Target, a resolvase/invertase-type recombinase catalytic domain-containing protein from Nocardia (possibly one domain of it): MIYGYARAAHPWDLTVEVVSLRRSGCDHVFHDAYTEDDPREDWAQLIERVQPGDTIRFVEFDRVARDTDEAVFILDGLTELGVQTEFLVHRH

Starting nanobody: QVQLQESGGGLVQAGGSLRLSCAASGSVSGNYAWTWYRQAPGKQREWVATMYSSGDIDYASSVEGRFTLSRDNAKNTVYLQMNSLKPEDTAVYYCNLLLNLKDYWGQGTQVTVSS

The two are predicted to dock like this:
């Protein structure tokens, strides 16, 4: 299963990210908005759903988390679960 | 709650044309992406074309120049004009509306292109 995860501050950008991830071949795309009270509900659902051998695809690295150390921690945890991660934009 | 009704599918010879329609049951305004996907038997779903609420339209390279996406705002309907059809265009075509970040899907319409 190839999942997409999108996260953006503005609804227009989020709409474009969801479509971009679907264009790339994601079977299902989860999305959260950046808000002060955003609990990342879709991220929690995605993490409950993924299994070893699945892929999570992001548009860019900073969609994992705004803080780089947090993003690395999350990605390392996914690797330990046997979940692969991919990014549409490799070069930033 | 929005419902999507696809129509216009059928059997056509290679080189022919079809026009697919996707009619929404309610007003479609605000932030949206209106997308056609297709899926051939035993294959992954493939993105075909998207119209954004900005008016921007993107096409898959495999259909660009042959397919045209348009909208009739008064009818809350998008059309996919498919010209110069090839056997590899054979698939079930699905309409998707991502409206204010909520997904609505049609049930699909079969397009079969014979050689």
């Amino acid at each position: 299963m190839i999942y997409g995860y999108a996260r953006a501050a503005h609804p227009w950008d989020l709409t474009v990210e969801v479509v971009s991830l679907r264009r790339s071949g994601c079977d299902h795309v989860f999305h959260d908005a950046y808000t002060e009270d955003d609990p990342r509900e879709d991220w929690a659902q995605l993490i409950e759903r993924v299994q070893p051998g699945d892929t999570i695809r992001f548009v860019e690295f900073d969609r994992v988390a705004r803080d780089t150390d947090e993003a690395v921690f999350i990605l390392d945890g996914l690797t330990e679960l046997g979940v692969q991660t991919e990014f549409l934009v490799h070069r930033h | 709650q929005v419902q999507l009704q696809e129509s216009g599918g059928g059997l056509v010879q290679a080189g022919g044309s079809l026009r697919l329609s996707c009619a929404a049951s309610g007003s479609v305004s605000g932030n949206y992406a209106w997308t056609w996907y297709r899926q051939a038997p035993g294959k992954q779903r493939e993105w075909v074309a998207t119209m954004y609420s900005s008016g921007d339209i993107d096409y898959a390279s495999s259909v660009e120049g042959r397919f045209t996406l348009s909208r009739d705002n008064a009818k809350n309907t998008v059309y996919l004009q498919m010209n110069s059809l090839k056997p590899e265009d054979t698939a079930v075509y699905y309409c998707n509306l991502l409206l204010n970040l909520k997904d609505y899907w049609g049930q699909g319409t079969q397009v079969t292109v014979s050689s």

The site is mostly helical, comprising target P11, W12, L14, T15, V16, V18, V19, R22 and R23, with loop residue D27 and strand residue H31. Numbering is sequential along each chain rather than by an antibody scheme. All structures and binding effects here are computed, not measured.

Mutations are always in the binder. Each trial is compared with the parent sequence, the best design up to that point.

## Trial 1

The A33I/S53N variant is predicted to bind far more loosely than the starting design. In the parent, A33 (CDR1) grazes target T15 and V19, and S53 (CDR2) grazes target W12. Both replacements are larger and may crowd the interface, but the variant has no reliable pose in which to check this.

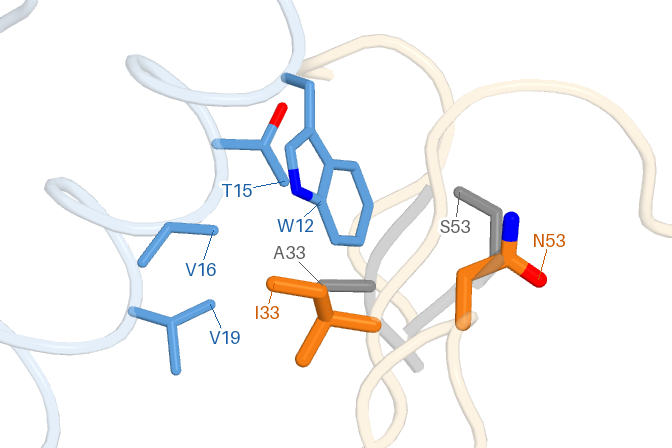
A33I/S53N near target W12, T15, V16 and V19, with old side chains gray, new ones orange and target residues blue. Only one of the repeated predictions is pictured each time, with dashes for its possible hydrogen bonds; the text goes by what most predictions agree on, which may be fewer bonds.

## Trial 2

Here S53F/L101T sharply lowers predicted binding. L101 (CDR3) packs against target L14 and T15, and its backbone hydrogen-bonds to target H31. Threonine offers less nonpolar surface, while F53 adds a ring close to target W12. No dependable complex emerges to separate the two effects.

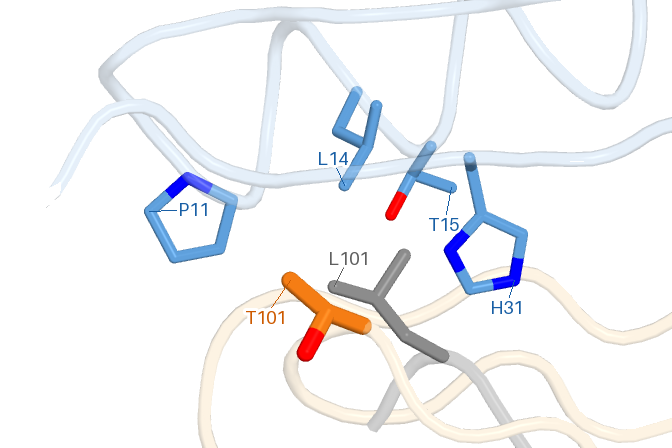
L101T near target P11, L14, T15 and H31.

## Trial 3

The modelled grip of the Y52W/D103A variant loosens greatly. Y52 (CDR2) rests on target V16 and V19, and D103 (CDR3) forms a salt bridge with target R22. Alanine cannot keep that bridge and tryptophan needs more room, either of which could explain why the pose becomes uncertain.

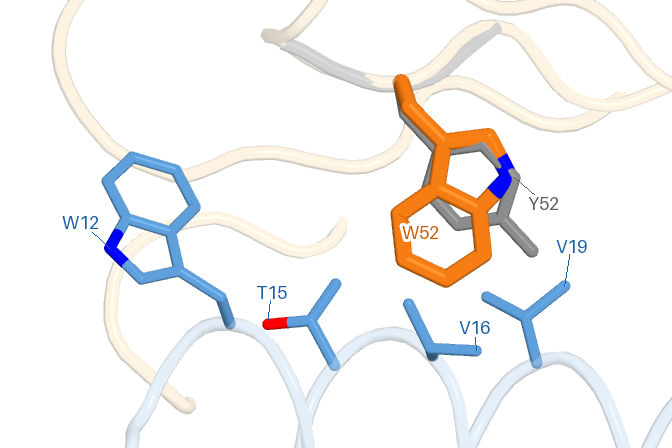
Y52W, overlaid on the parent's pose, near target W12, T15, V16 and V19.

## Trial 4

With Y32G/Y52R, interaction with the target is predicted to be strongly disfavoured. Arginine puts a charge where Y52 covers the nonpolar target V16 and V19. Y32 only brushes target T15, but glycine may make CDR1 too flexible. Both explanations are inferences, as the variant cannot be placed reliably.

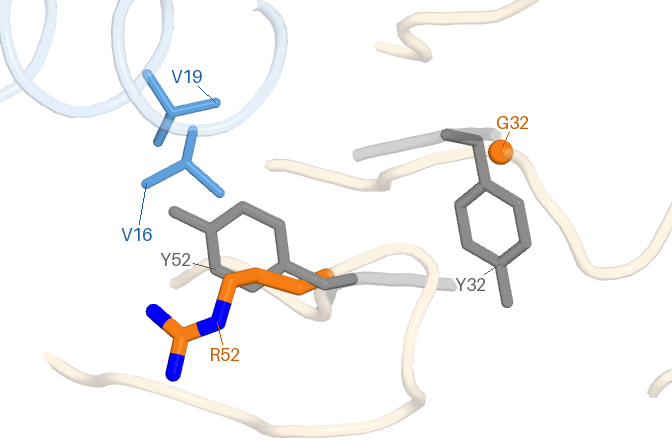
Y32G/Y52R, overlaid on the parent's pose, near target V16 and V19.

## Trial 5

The predicted effect of N31I/L98W/L99Y is a large reduction in binding. N31 (CDR1) packs on target W12 and hydrogen-bonds to target T15 and the P11 backbone, bonds that an isoleucine side chain cannot make. In CDR3, L98 lies against target T15 and V18, where tryptophan may be too bulky, while L99 has no lasting contact. The new contacts are unresolved.

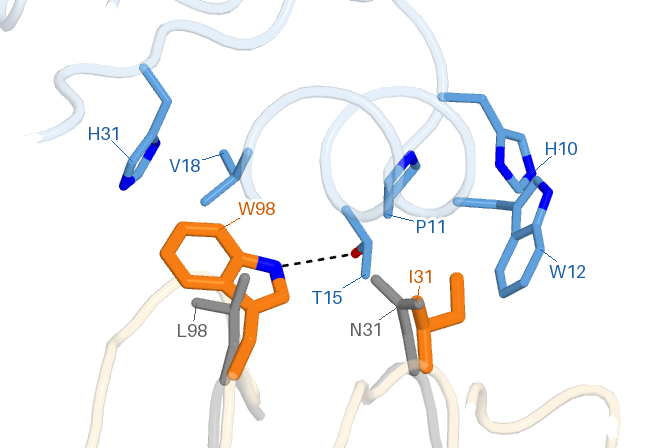
N31I/L98W near target H10, P11, W12, T15, V18 and H31.

## Trial 6

The S29T/N31L variant is predicted to bind more tightly than the parent. L31 gives up the asparagine's hydrogen bonds and packs against target P11 as well as W12, whose rings suit a nonpolar partner. Position 29 makes no stable contact before or after, although an indirect effect on CDR1 is possible. Both mutations enter the parent sequence.

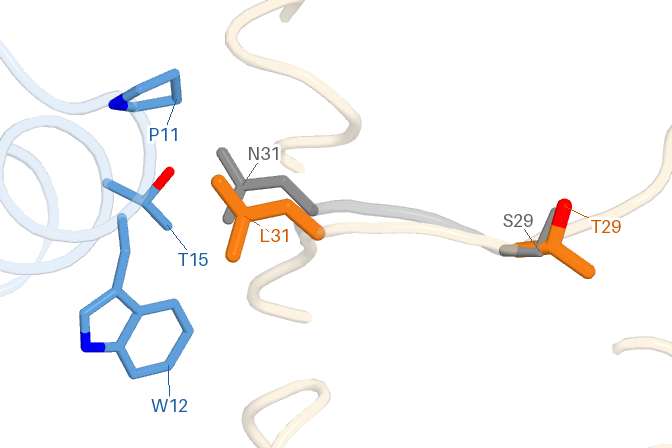
S29T/N31L near target P11, W12 and T15.

## Trial 7

Here Y32H/Y52W lowers computed binding by a wide margin. In the new parent, Y32 skims target W12 and T15, and Y52 packs on target W12, V16 and V19. As in trial 3, W52 accompanies an unreliable pose, which suggests limited room, though H32 may also contribute.

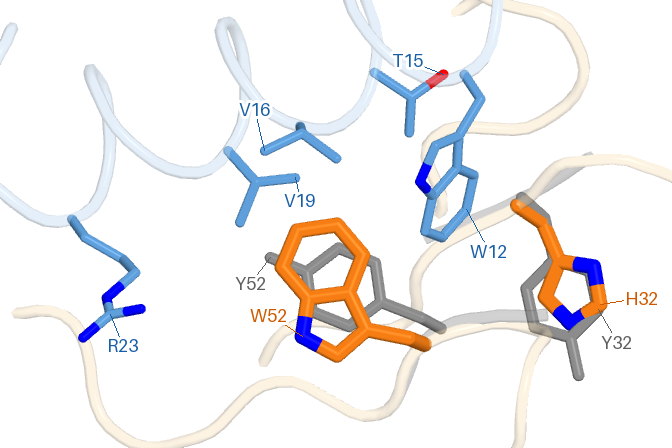
Y32H/Y52W near target W12, T15, V16, V19 and R23.

## Trial 8

The predicted grip of the L31F/T50L/Y52M variant is much looser. T50 (CDR2) and Y52 both contact target V19, and L31 covers target P11 and W12. The replacements are all nonpolar, so shape is a likelier problem than polarity, with added bulk at 31 and 50. No credible pose is available to confirm this.

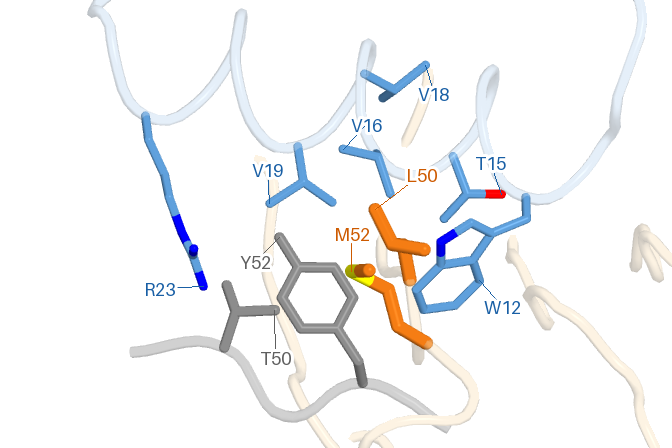
T50L/Y52M near target W12, T15, V16, V18, V19 and R23.

## Trial 9

With A33G/S53Y, binding is expected to be disfavoured. G33 stays marginally in contact with target T15 and V19, while Y53 packs on target W12, which serine only grazed. Binder Y52 gains a hydrogen bond to target R23, but binder L101 loses its packing on target P11. That loss, or glycine's flexibility, may outweigh the gains.

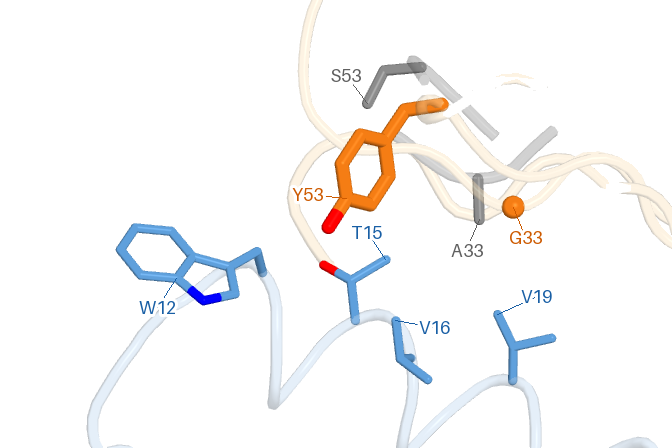
A33G/S53Y near target W12, T15, V16 and V19.

## Trial 10

A33N/S53I reduces predicted binding severely and leaves no trustworthy pose. Asparagine places a polar amide where A33 approaches target T15 and V19, and isoleucine adds a branched group beside target W12. The parent's light contacts here need not mean that there is room to fill.

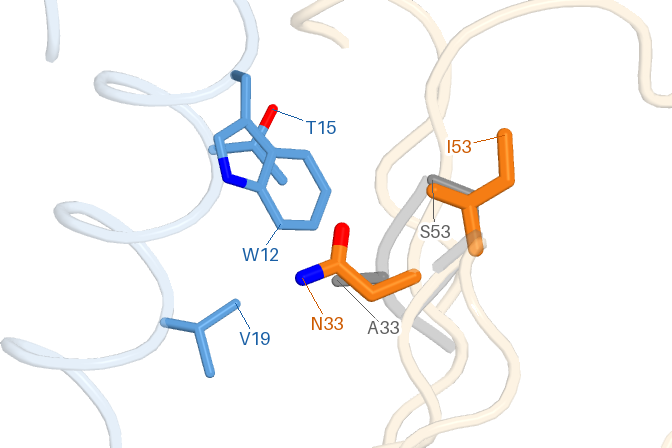
A33N/S53I, overlaid on the parent's pose, near target W12, T15 and V19.

## Trial 11

The Y52E/D58E variant is predicted to be a far looser binder. D58 (CDR2) forms a salt bridge with target R23, and glutamate keeps the charge but lengthens the reach. E52 would set a carboxylate against target W12, V16 and V19, plausibly the greater cost, although the new arrangement is undetermined.

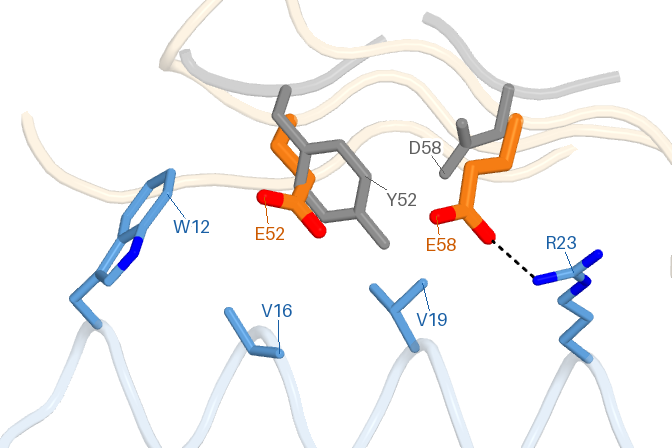
Y52E/D58E near target W12, V16, V19 and R23.

## Trial 12

Here L31W/Y32T/D58E greatly lowers modelled binding. Tryptophan may overfill the place of L31 on target P11 and W12, threonine removes a ring near target W12 and T15, and E58 may shift the bridge to target R23. Without a settled pose, no single cause can be identified.

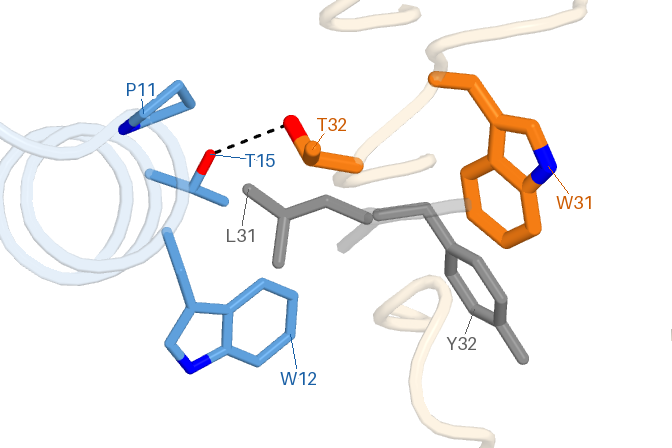
L31W/Y32T near target P11, W12 and T15.

## Trial 13

The computed grip of the L31N/Y52L/L98F variant loosens. N31 keeps packing on target W12 but not P11, and L52 keeps target V19 but not W12 or V16. F98 meets target T15 and V18 as leucine did, while framework Y37 loses contact with target R22. The thinner packing overall probably accounts for the decline.

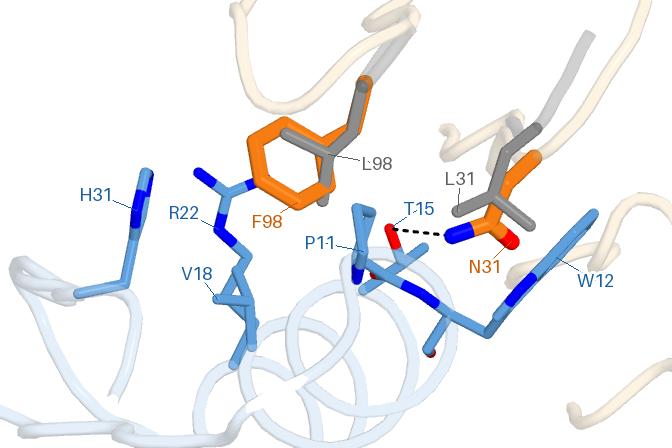
L31N/L98F near target P11, W12, T15, V18, R22 and H31.

## Trial 14

With S54N/D58Q, interaction with the target is predicted to be favoured. N54 (CDR2) packs on target W12, which serine only brushed. Q58 replaces the salt bridge to target R23 with a hydrogen bond, so a neutral partner appears sufficient there. Their separate contributions are unknown, and both are carried forward.

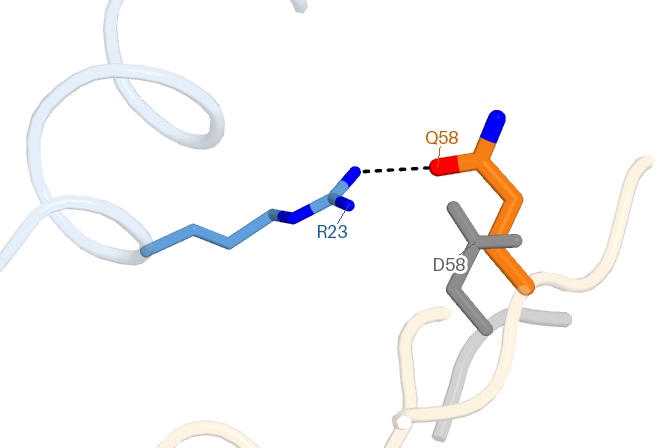
D58Q beside target R23.

## Trial 15

The predicted effect of L31D/T50A/Y52L is to improve binding. D31 gives up packing on target P11 but stays against W12 and hydrogen-bonds to its backbone. A50 retreats to slight contact with target V19, while L52 covers target W12, V16 and V19 as tyrosine did.

Elsewhere in the binder, W47 gains packing on target R22, N96 a hydrogen bond to R22, and Y59 a backbone hydrogen bond to target R23. Binder Y37 loses target R22, and binder L101 loses target T15. Smaller side chains at 50 and 52 may let the binder settle differently against the arginines. Since L52 also appeared in trial 13, its value seems to depend on the accompanying residues. All three mutations are kept.

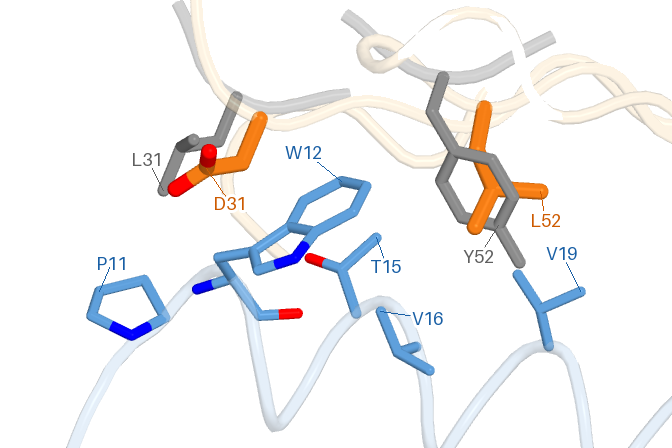
L31D/Y52L near target P11, W12, T15, V16 and V19.

## Trial 16

The A33F/S53D variant is expected to bind far more loosely than the parent. Phenylalanine is much larger than the alanine bordering target T15 and V19, and aspartate brings a charge next to target W12. Crowding or charge burial is plausible, but the pose is too uncertain to show either.

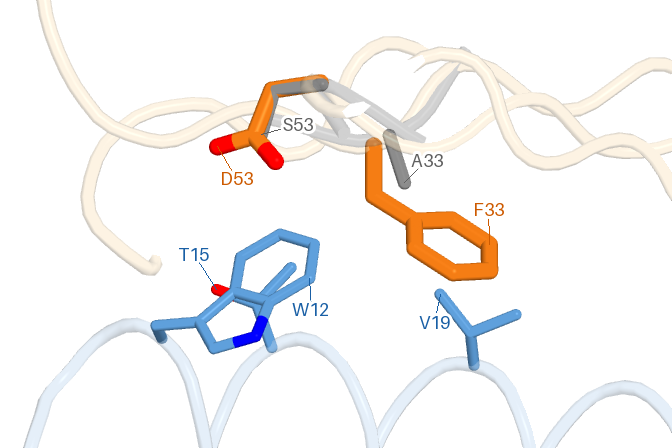
A33F/S53D, overlaid on the parent's pose, near target W12, T15 and V19.

## Trial 17

Here Y32F/S53I lowers predicted binding. F32, lacking the hydroxyl, still grazes target T15 but no longer W12, while I53 packs on target W12 more fully than serine. These contacts do not explain the decline. As in trial 9, extra packing from position 53 comes without a net gain.

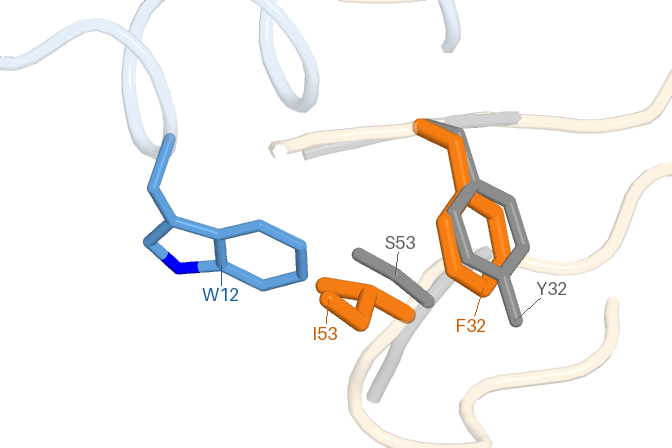
Y32F/S53I beside target W12.

## Trial 18

The modelled grip of the A50V/L52Y variant loosens. V50 still only skims target V19, and Y52 meets target W12, V16 and V19 as leucine did. Binder Y37 regains target R22, but binder W47 loses it, and binder Y59 loses its backbone bond to target R23. This partly reverses trial 15 and suggests that bulk at 50 and 52 alters how the binder sits.

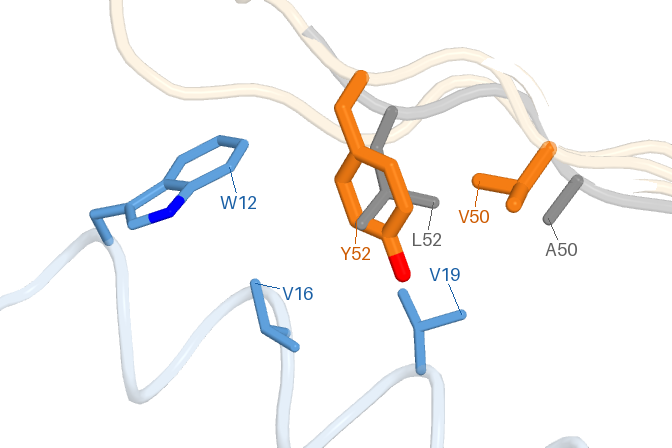
A50V/L52Y near target W12, V16 and V19.

## Final design and target preferences

The best design comes from trial 15 and carries S29T/N31D/T50A/Y52L/S54N/D58Q. It is predicted to bind far better than the start, with a confidently modelled interface.

Final sequence: QVQLQESGGGLVQAGGSLRLSCAASGSVTGDYAWTWYRQAPGKQREWVAAMLSNGDIQYASSVEGRFTLSRDNAKNTVYLQMNSLKPEDTAVYYCNLLLNLKDYWGQGTQVTVSS

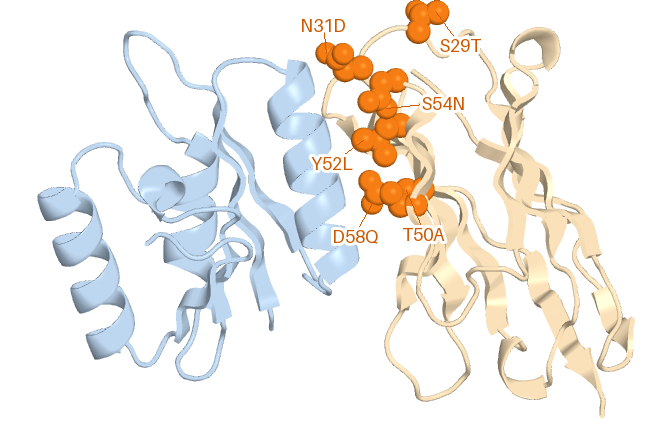
The final complex, with the target pale blue, the binder pale orange and side chains that differ from the start as orange spheres.

The predictions favour moderately sized nonpolar side chains along the target's helical face. Binder L52, paired with a small A50, covers target W12, V16 and V19. Binder L98 lies on target T15 and V18, and binder L101 on target P11, L14 and H31. Target W12 also accepts compact polar partners in binder N54 and D31, the latter bonding to its backbone.

The target's arginines call for hydrogen-bond acceptors backed by aromatic packing. Target R22 takes a salt bridge from binder D103 and a hydrogen bond from binder N96. Target R23 bonds to neutral binder Q58 and the Y59 backbone, and framework W47 packs on both arginines.

The predictions disfavour large aromatics at binder positions 31 and 98, added bulk at 50, tryptophan or a charge at 52, and glutamate at 58. Every variant altering binder Y32, A33, S53, L101 or D103 also fares worse. Because mutations were always combined, these preferences describe combinations rather than isolated effects.